# Redesigning a nanobody against a DUF7674 protein

The starting design is a 113-residue nanobody (VHH) that rests mainly against helices of its target, a DUF7674 domain-containing protein from Cytophagales. All structures and binding outcomes here are predicted by computer, not measured.

Target, possibly one domain of the protein: MDSKILKTLKEWLPDLIATDSTKSEYEHLKHLAEYCRYPFVKEDQAKAEQIFKIISLLYASGTLHDRNAIENEFLSVLAMDEAPSSLKMHLKAFPEKLKAAYLKTILEN

Starting design: DVQLQASGGGSVQAGGSLRLSCVASQNISNMTRLGWYRQVPGSQRERVALIVVENIVYAGSVEGRFTISRDNAKNSIYLQMNNLKPEDSAVYYCRAKNEDSYWGQGTQVTVSS

Numbering runs sequentially along each chain, rather than by an antibody scheme. In the binder's CDR2, L50, V52, V53, N55 and V57 cover a largely hydrophobic patch of target L87, L91, L103, I106 and L107, while Y58's backbone hydrogen-bonds to target K104. Binder T32 (CDR1), N98 and E99 (CDR3) meet target P84. Binder R33 (CDR1) forms a salt bridge with target D81, and framework R47 hydrogen-bonds to the target's last three residues.

Each variant makes its replacements in the running best, initially this design.

## Variant 1

How is predicted binding affected by T32→E + L50→V + V57→T?

Result: Very negatively, and the binder cannot be placed reliably. A charge now replaces the threonine beside target P84, and the two side chains against target L107 become shorter or more polar, plausibly weakening hydrophobic contact.

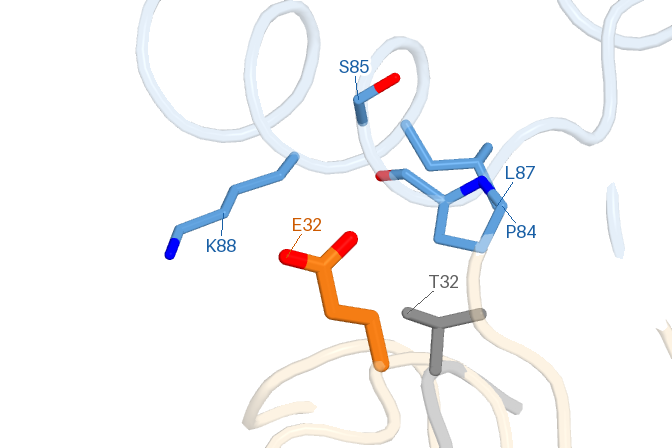
T32→E near target P84 and L87, with the old side chain gray, the new one orange and target residues blue. Throughout, dashed lines are the polar contacts of just the one model drawn; a bond that most other predictions lack is treated as absent in the text.

## Variant 2

If you tried T32→V + I56→P + K97→R, what would you anticipate for binding?

Result: A predicted improvement, making this the running best. V32 keeps the contact with target P84 and, lacking a hydroxyl, may suit that nonpolar ring better. P56 in CDR2 newly grazes target L103. In CDR3, R97 gives up lysine's faint contact with target D81, and N98 and E99 loosen from target P84. No single replacement can be credited.

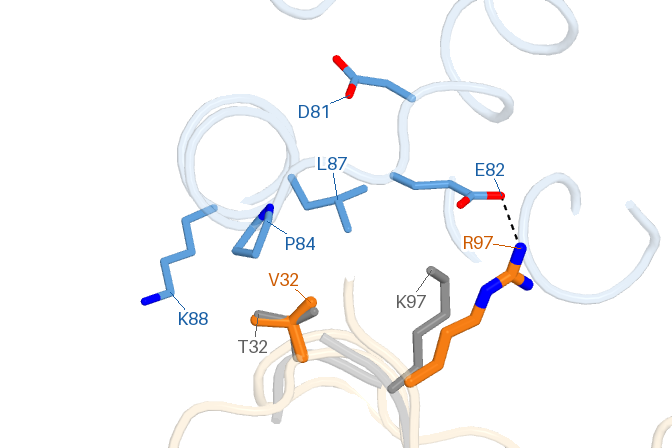
T32→V and K97→R near target D81, E82 and P84.

## Variant 3

Determine whether predicted binding rises after R33→M + E99→D + D100→R.

Result: Yes, it rises, and all three replacements carry forward. Binder R33 was by now only skimming the target, and M33 lightly meets target E82, L87 and I106. D99 still brushes target P84, while position 100 stays clear.

The gains appear elsewhere. Binder R47 forms a salt bridge with target E82 and trades backbone hydrogen bonds at target L107 and N109 for one at I106. Binder R97 hydrogen-bonds to the backbone of target E82. Removing R33's charge may let these arginines settle there.

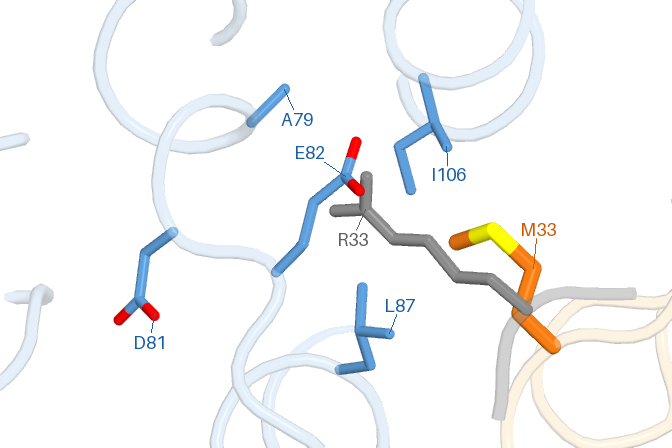
R33→M near target D81, E82, L87 and I106.

## Variant 4

True or false: with V53→I + V57→P + Y58→T, the binder is predicted to bind less well than the running best.

Result: True, far less well, with no dependable pose. Binder V53 nestles against target L87, K88 and L91, where isoleucine may crowd. Proline at 57 could distort the backbone beside Y58's bond to target K104.

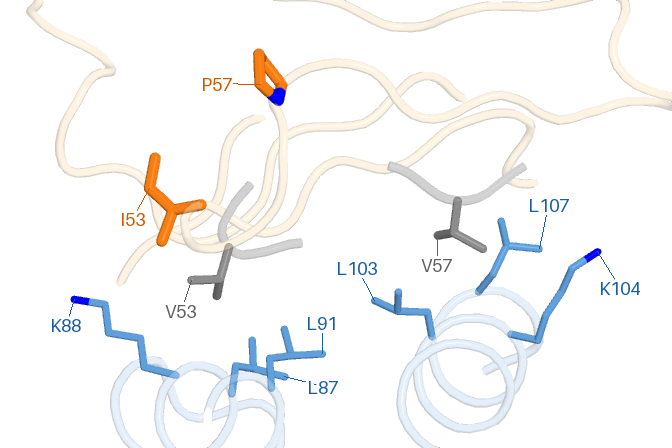
V53→I and V57→P, laid onto the earlier pose, near target L87, L91, L103 and L107.

## Variant 5

Does the L50→W + V52→S + A59→M variant outperform the running best in predicted binding?

Result: No, it underperforms badly, and its placement is uncertain. Binder V52 touches target L87, L91, L103 and I106, a greasy site probably ill suited to serine. CDR2 positions 50 and 59 also add bulk near target L107.

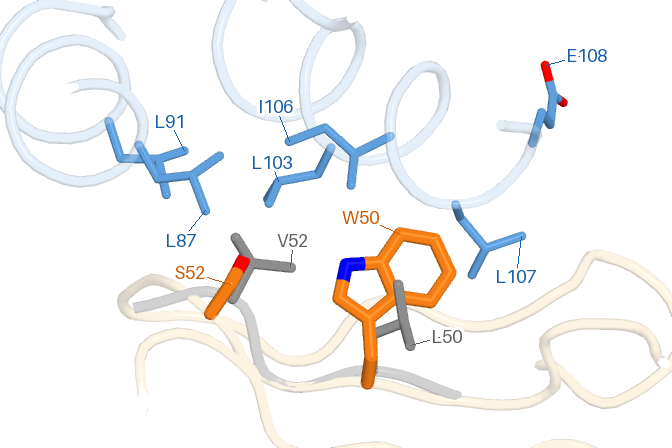
V52→S and L50→W, laid onto the earlier pose, near target L87, I106 and L107.

## Variant 6

Could L50→R + V53→F + V57→Q cost the binder some of its grip?

Result: Yes, the predicted grip loosens sharply, leaving no clear binding mode. Charged and polar groups replace the hydrocarbon against target L103 and L107, and phenylalanine may be too large beside target L87 and L91.

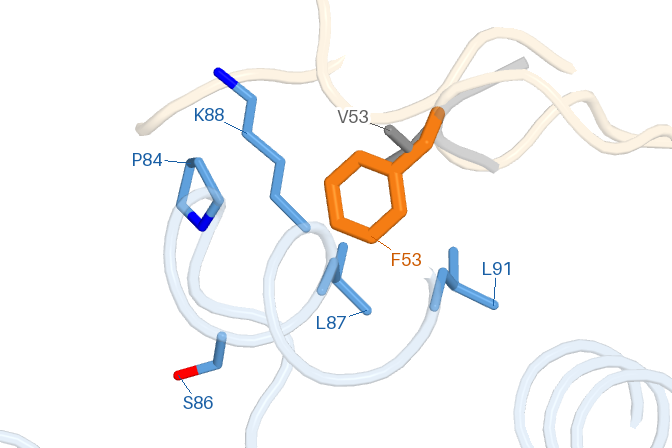
V53→F, laid onto the earlier pose, near target L87, K88 and L91.

## Variant 7

How is modelled binding affected by V32→S + V52→G + V53→L?

Result: Very negatively, and no convincing complex emerges. Glycine removes the side chain at the centre of the patch, likely leaving a hollow. Serine offers target P84 less nonpolar surface, and leucine reshapes the contact with target L91.

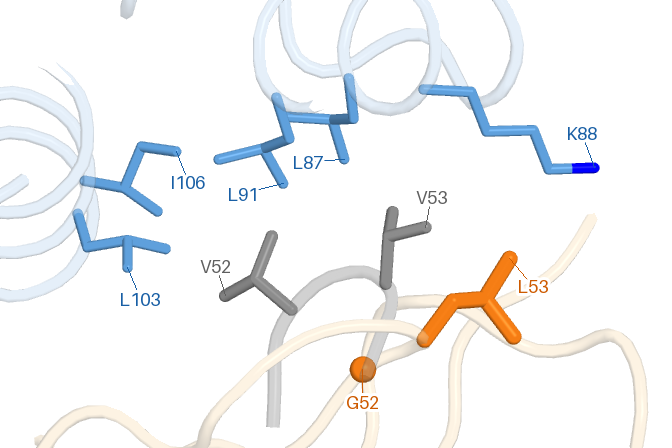
V53→L and V52→G, laid onto the earlier pose, near target L87, L91 and I106.

## Variant 8

What would you anticipate for binding from V32→T + M33→I + R97→K?

Result: A predicted decline. T32 still meets target P84, and I33 sits more firmly on target E82 and L87. K97 keeps the backbone bond to target E82 but not arginine's broader contact, and binder V52 leaves target L91. These losses may outweigh the gain at 33.

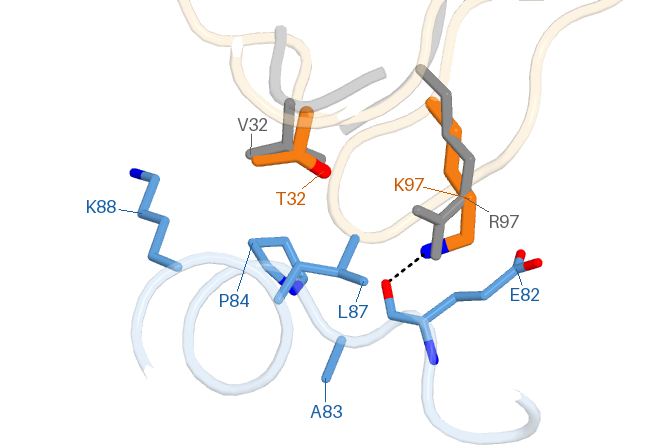
V32→T and R97→K near target E82 and P84.

## Variant 9

Determine whether computed binding rises after M33→S + L50→I + Y58→W.

Result: No, it falls steeply. I50 still reaches target L107, but S33 and W58 make no lasting contact. The binder shifts, gaining polar links to target K88, K99 and I106. These apparently cannot repay the loss of Y58's bond to target K104, R47's bonds to target E82 and I106, and V52's contact with target L87.

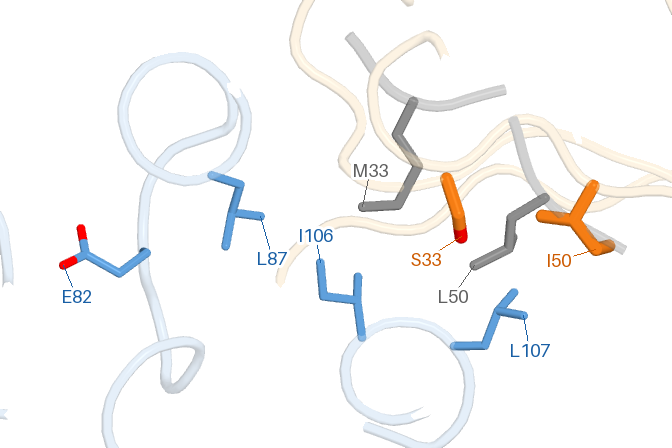
L50→I and M33→S near target E82, L87 and L107.

## Variant 10

True or false: L50→F + Y58→W + A59→S leaves predicted binding weaker than in the running best.

Result: True, much weaker. F50 stays on target L107, but S59 loses alanine's light touch there, and binder R97 eases off target E82. With W58, the bond to target K104 disappears again, suggesting that side chains help position this backbone.

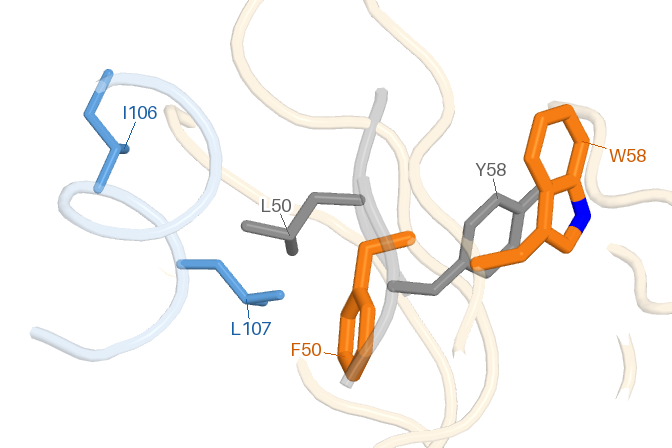
L50→F and Y58→W near target I106 and L107.

## Variant 11

Is L50→N + V53→L + N98→A predicted to outperform the running best?

Result: No, it falls far short. N50 puts a polar amide against target L107. L53 keeps valine's contacts and adds target P84, which A98 leaves. The binder shifts and picks up contacts with target K88 and L107, but R47 loses its bonds to target E82 and I106, and V52 leaves target L87. The new contacts seem a poor trade.

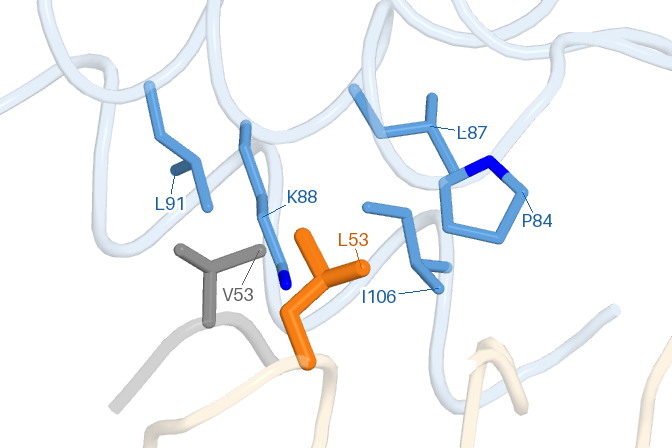
V53→L near target P84, L87, K88 and L91.

## Variant 12

Could L50→Y + Y58→V + R97→S loosen the binder's hold?

Result: Yes, greatly in the prediction, which settles on no trustworthy pose. Serine is probably too short to replace R97 at target E82, and the residues meeting target L107 and K104 change shape too.

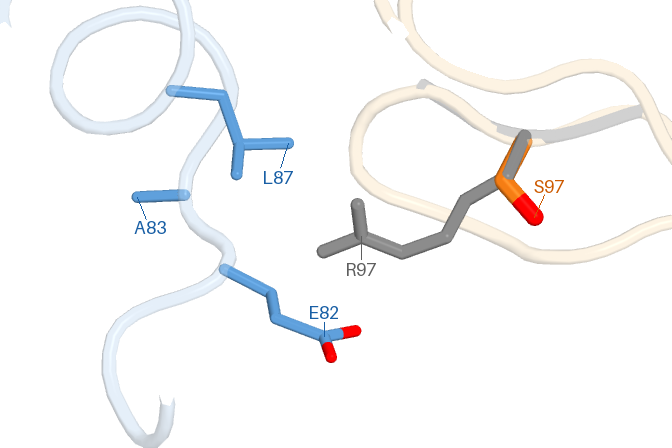
R97→S, laid onto the earlier pose, near target E82 and A83.

## Variant 13

How does predicted binding respond to L50→I + V57→L + Y58→R?

Result: Very negatively, with the docking left in doubt. Positions 50 and 57 stay hydrophobic, so their shape against target L103 and L107 may matter. Alternatively, R58 may be unwelcome near the like charge of target K104.

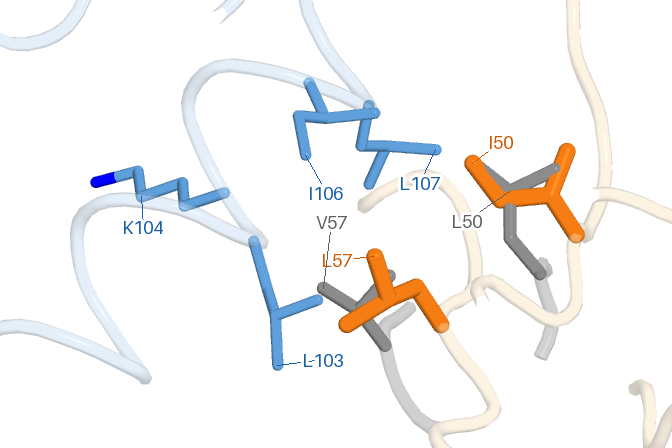
V57→L and L50→I near target L103, K104 and L107.

## Variant 14

If you tried L50→K + Y58→D + D99→N, what binding outcome would you expect?

Result: A large predicted decline, without a reliable pose. Binder D99 only brushes target P84, so likelier causes are the charge set against target L107 and the loss of tyrosine near target K104.

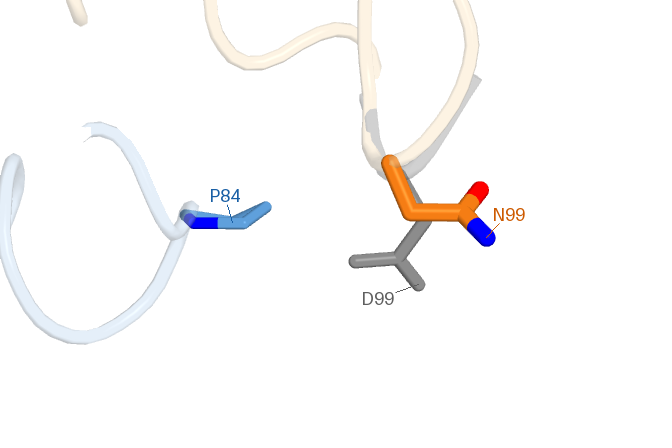
D99→N, laid onto the earlier pose, near target P84.

## Variant 15

Determine whether modelled binding rises after V52→P + N55→D + N98→T.

Result: No, it drops sharply, and the binder finds no definite position. Proline may bend CDR2 at its central contact, and D55 brings a charge to target L103. Binder N98 has only a faint contact with target P84 to lose.

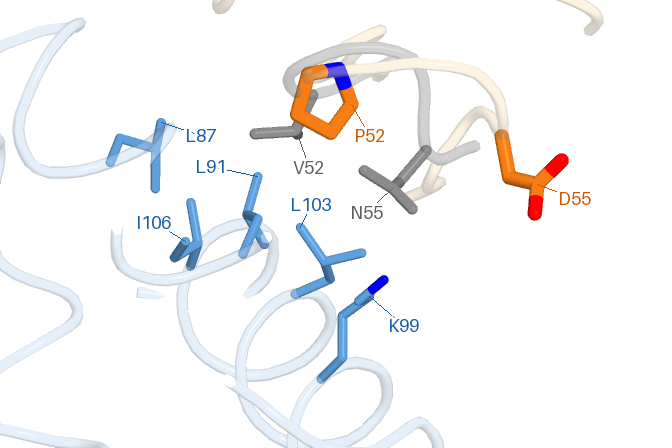
V52→P and N55→D near target L87, L91 and L103.

## Variant 16

True or false: with V32→L + P56→E + V57→I, predicted binding falls below the running best.

Result: True, far below. L32 keeps target P84, but E56 leaves target L103, and I57 holds target L103 and L107 without K104. Binder R47 swaps its bond to target I106 for one to N109. Although binder M33 gains target L87, V52 and V53 both lose it, suggesting that CDR2 sits less snugly.

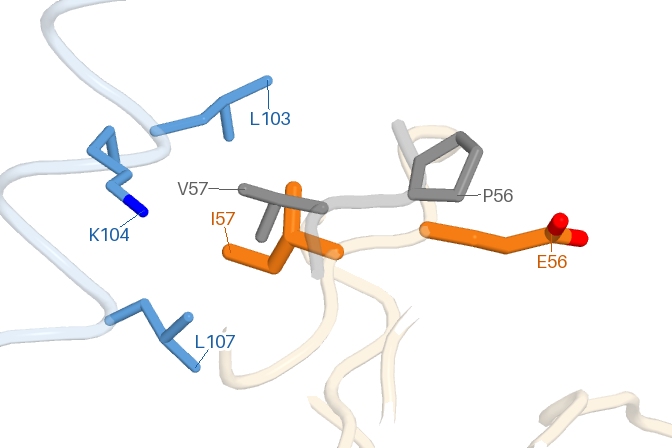
V57→I and P56→E near target L103, K104 and L107.

## Variant 17

Does V32→M + L50→T + Y58→V beat the running best in computed binding?

Result: No, it does much worse and cannot be docked with confidence. Threonine offers target L107 less hydrocarbon, methionine may overfill the space by target P84, and valine could unsettle the bond to target K104.

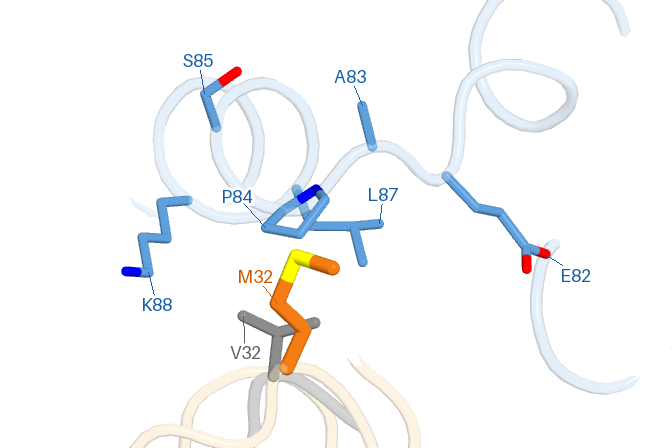
V32→M, laid onto the earlier pose, near target P84 and L87.

## Variant 18

Could L50→Y + N55→L + P56→D cost the binder some grip?

Result: Yes, the predicted grip loosens greatly, and the pose is unresolved. Leucine might seem to suit target L103, but replacing N55 and P56 together may reshape the loop, while tyrosine adds bulk at target L107.

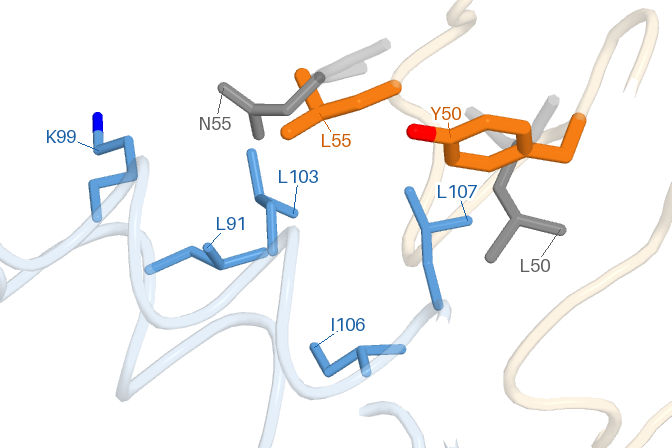
L50→Y and N55→L near target L103 and L107.

## Variant 19

How is predicted binding affected by V52→H + V53→L + N98→D?

Result: Very negatively, with no credible placement. Histidine is larger and more polar than valine, probably a poor match for target L87, L91, L103 and I106. L53 may add crowding, and D98 puts a charge near target P84.

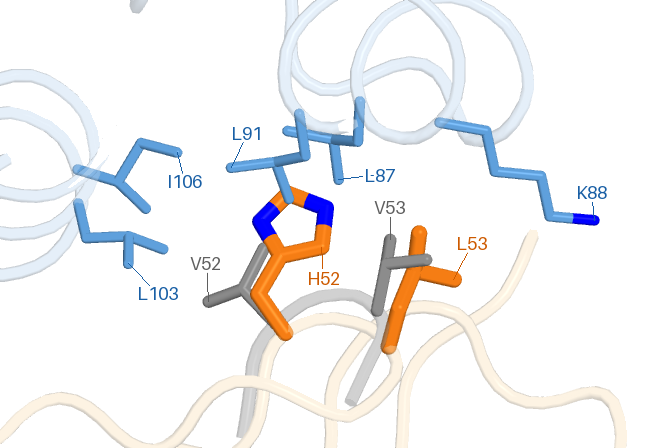
V52→H and V53→L, laid onto the earlier pose, near target L87, L91 and I106.

## What this target wants

The best design is variant 3, carrying T32→V + R33→M + I56→P + K97→R + E99→D + D100→R. It is predicted to bind far better than the start, with a confidently modelled interface.

Final design: DVQLQASGGGSVQAGGSLRLSCVASQNISNMVMLGWYRQVPGSQRERVALIVVENPVYAGSVEGRFTISRDNAKNSIYLQMNNLKPEDSAVYYCRARNDRSYWGQGTQVTVSS

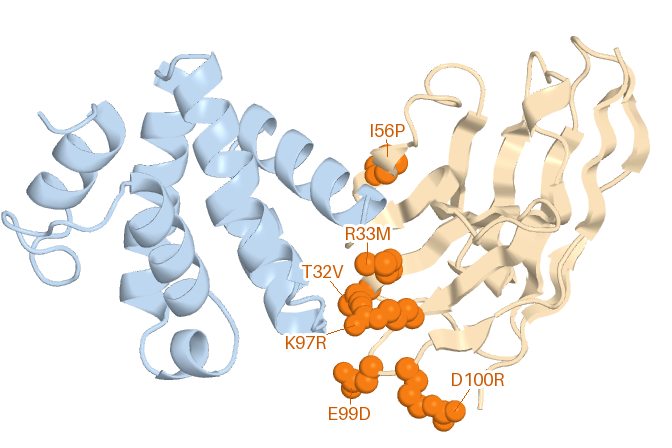
The whole final complex, with the target pale blue, the binder pale orange and side chains that differ from the start as orange spheres.

The predictions favor compact aliphatic side chains on the hydrophobic patch. Binder L50 meets target L107, V52 sits among target L87, L91, L103 and I106, V53 meets target L87, K88 and L91, and V57 meets target L103, K104 and L107. Binder N55 rests on target L103, and Y58 supplies the backbone bond to target K104.

Around the rim, they favor a small nonpolar residue at binder position 32 against target P84, arginines at 47 and 97 engaging target E82, and framework E63 in a salt bridge with target K104.

They argue against changing the size, branching or polarity of the CDR2 core. Every variant that replaces binder L50, V52, V53, V57 or Y58 is predicted to bind far worse, though replacements always come in groups and individual blame is uncertain. The predicted gains come from adjusting the edges while leaving that core intact.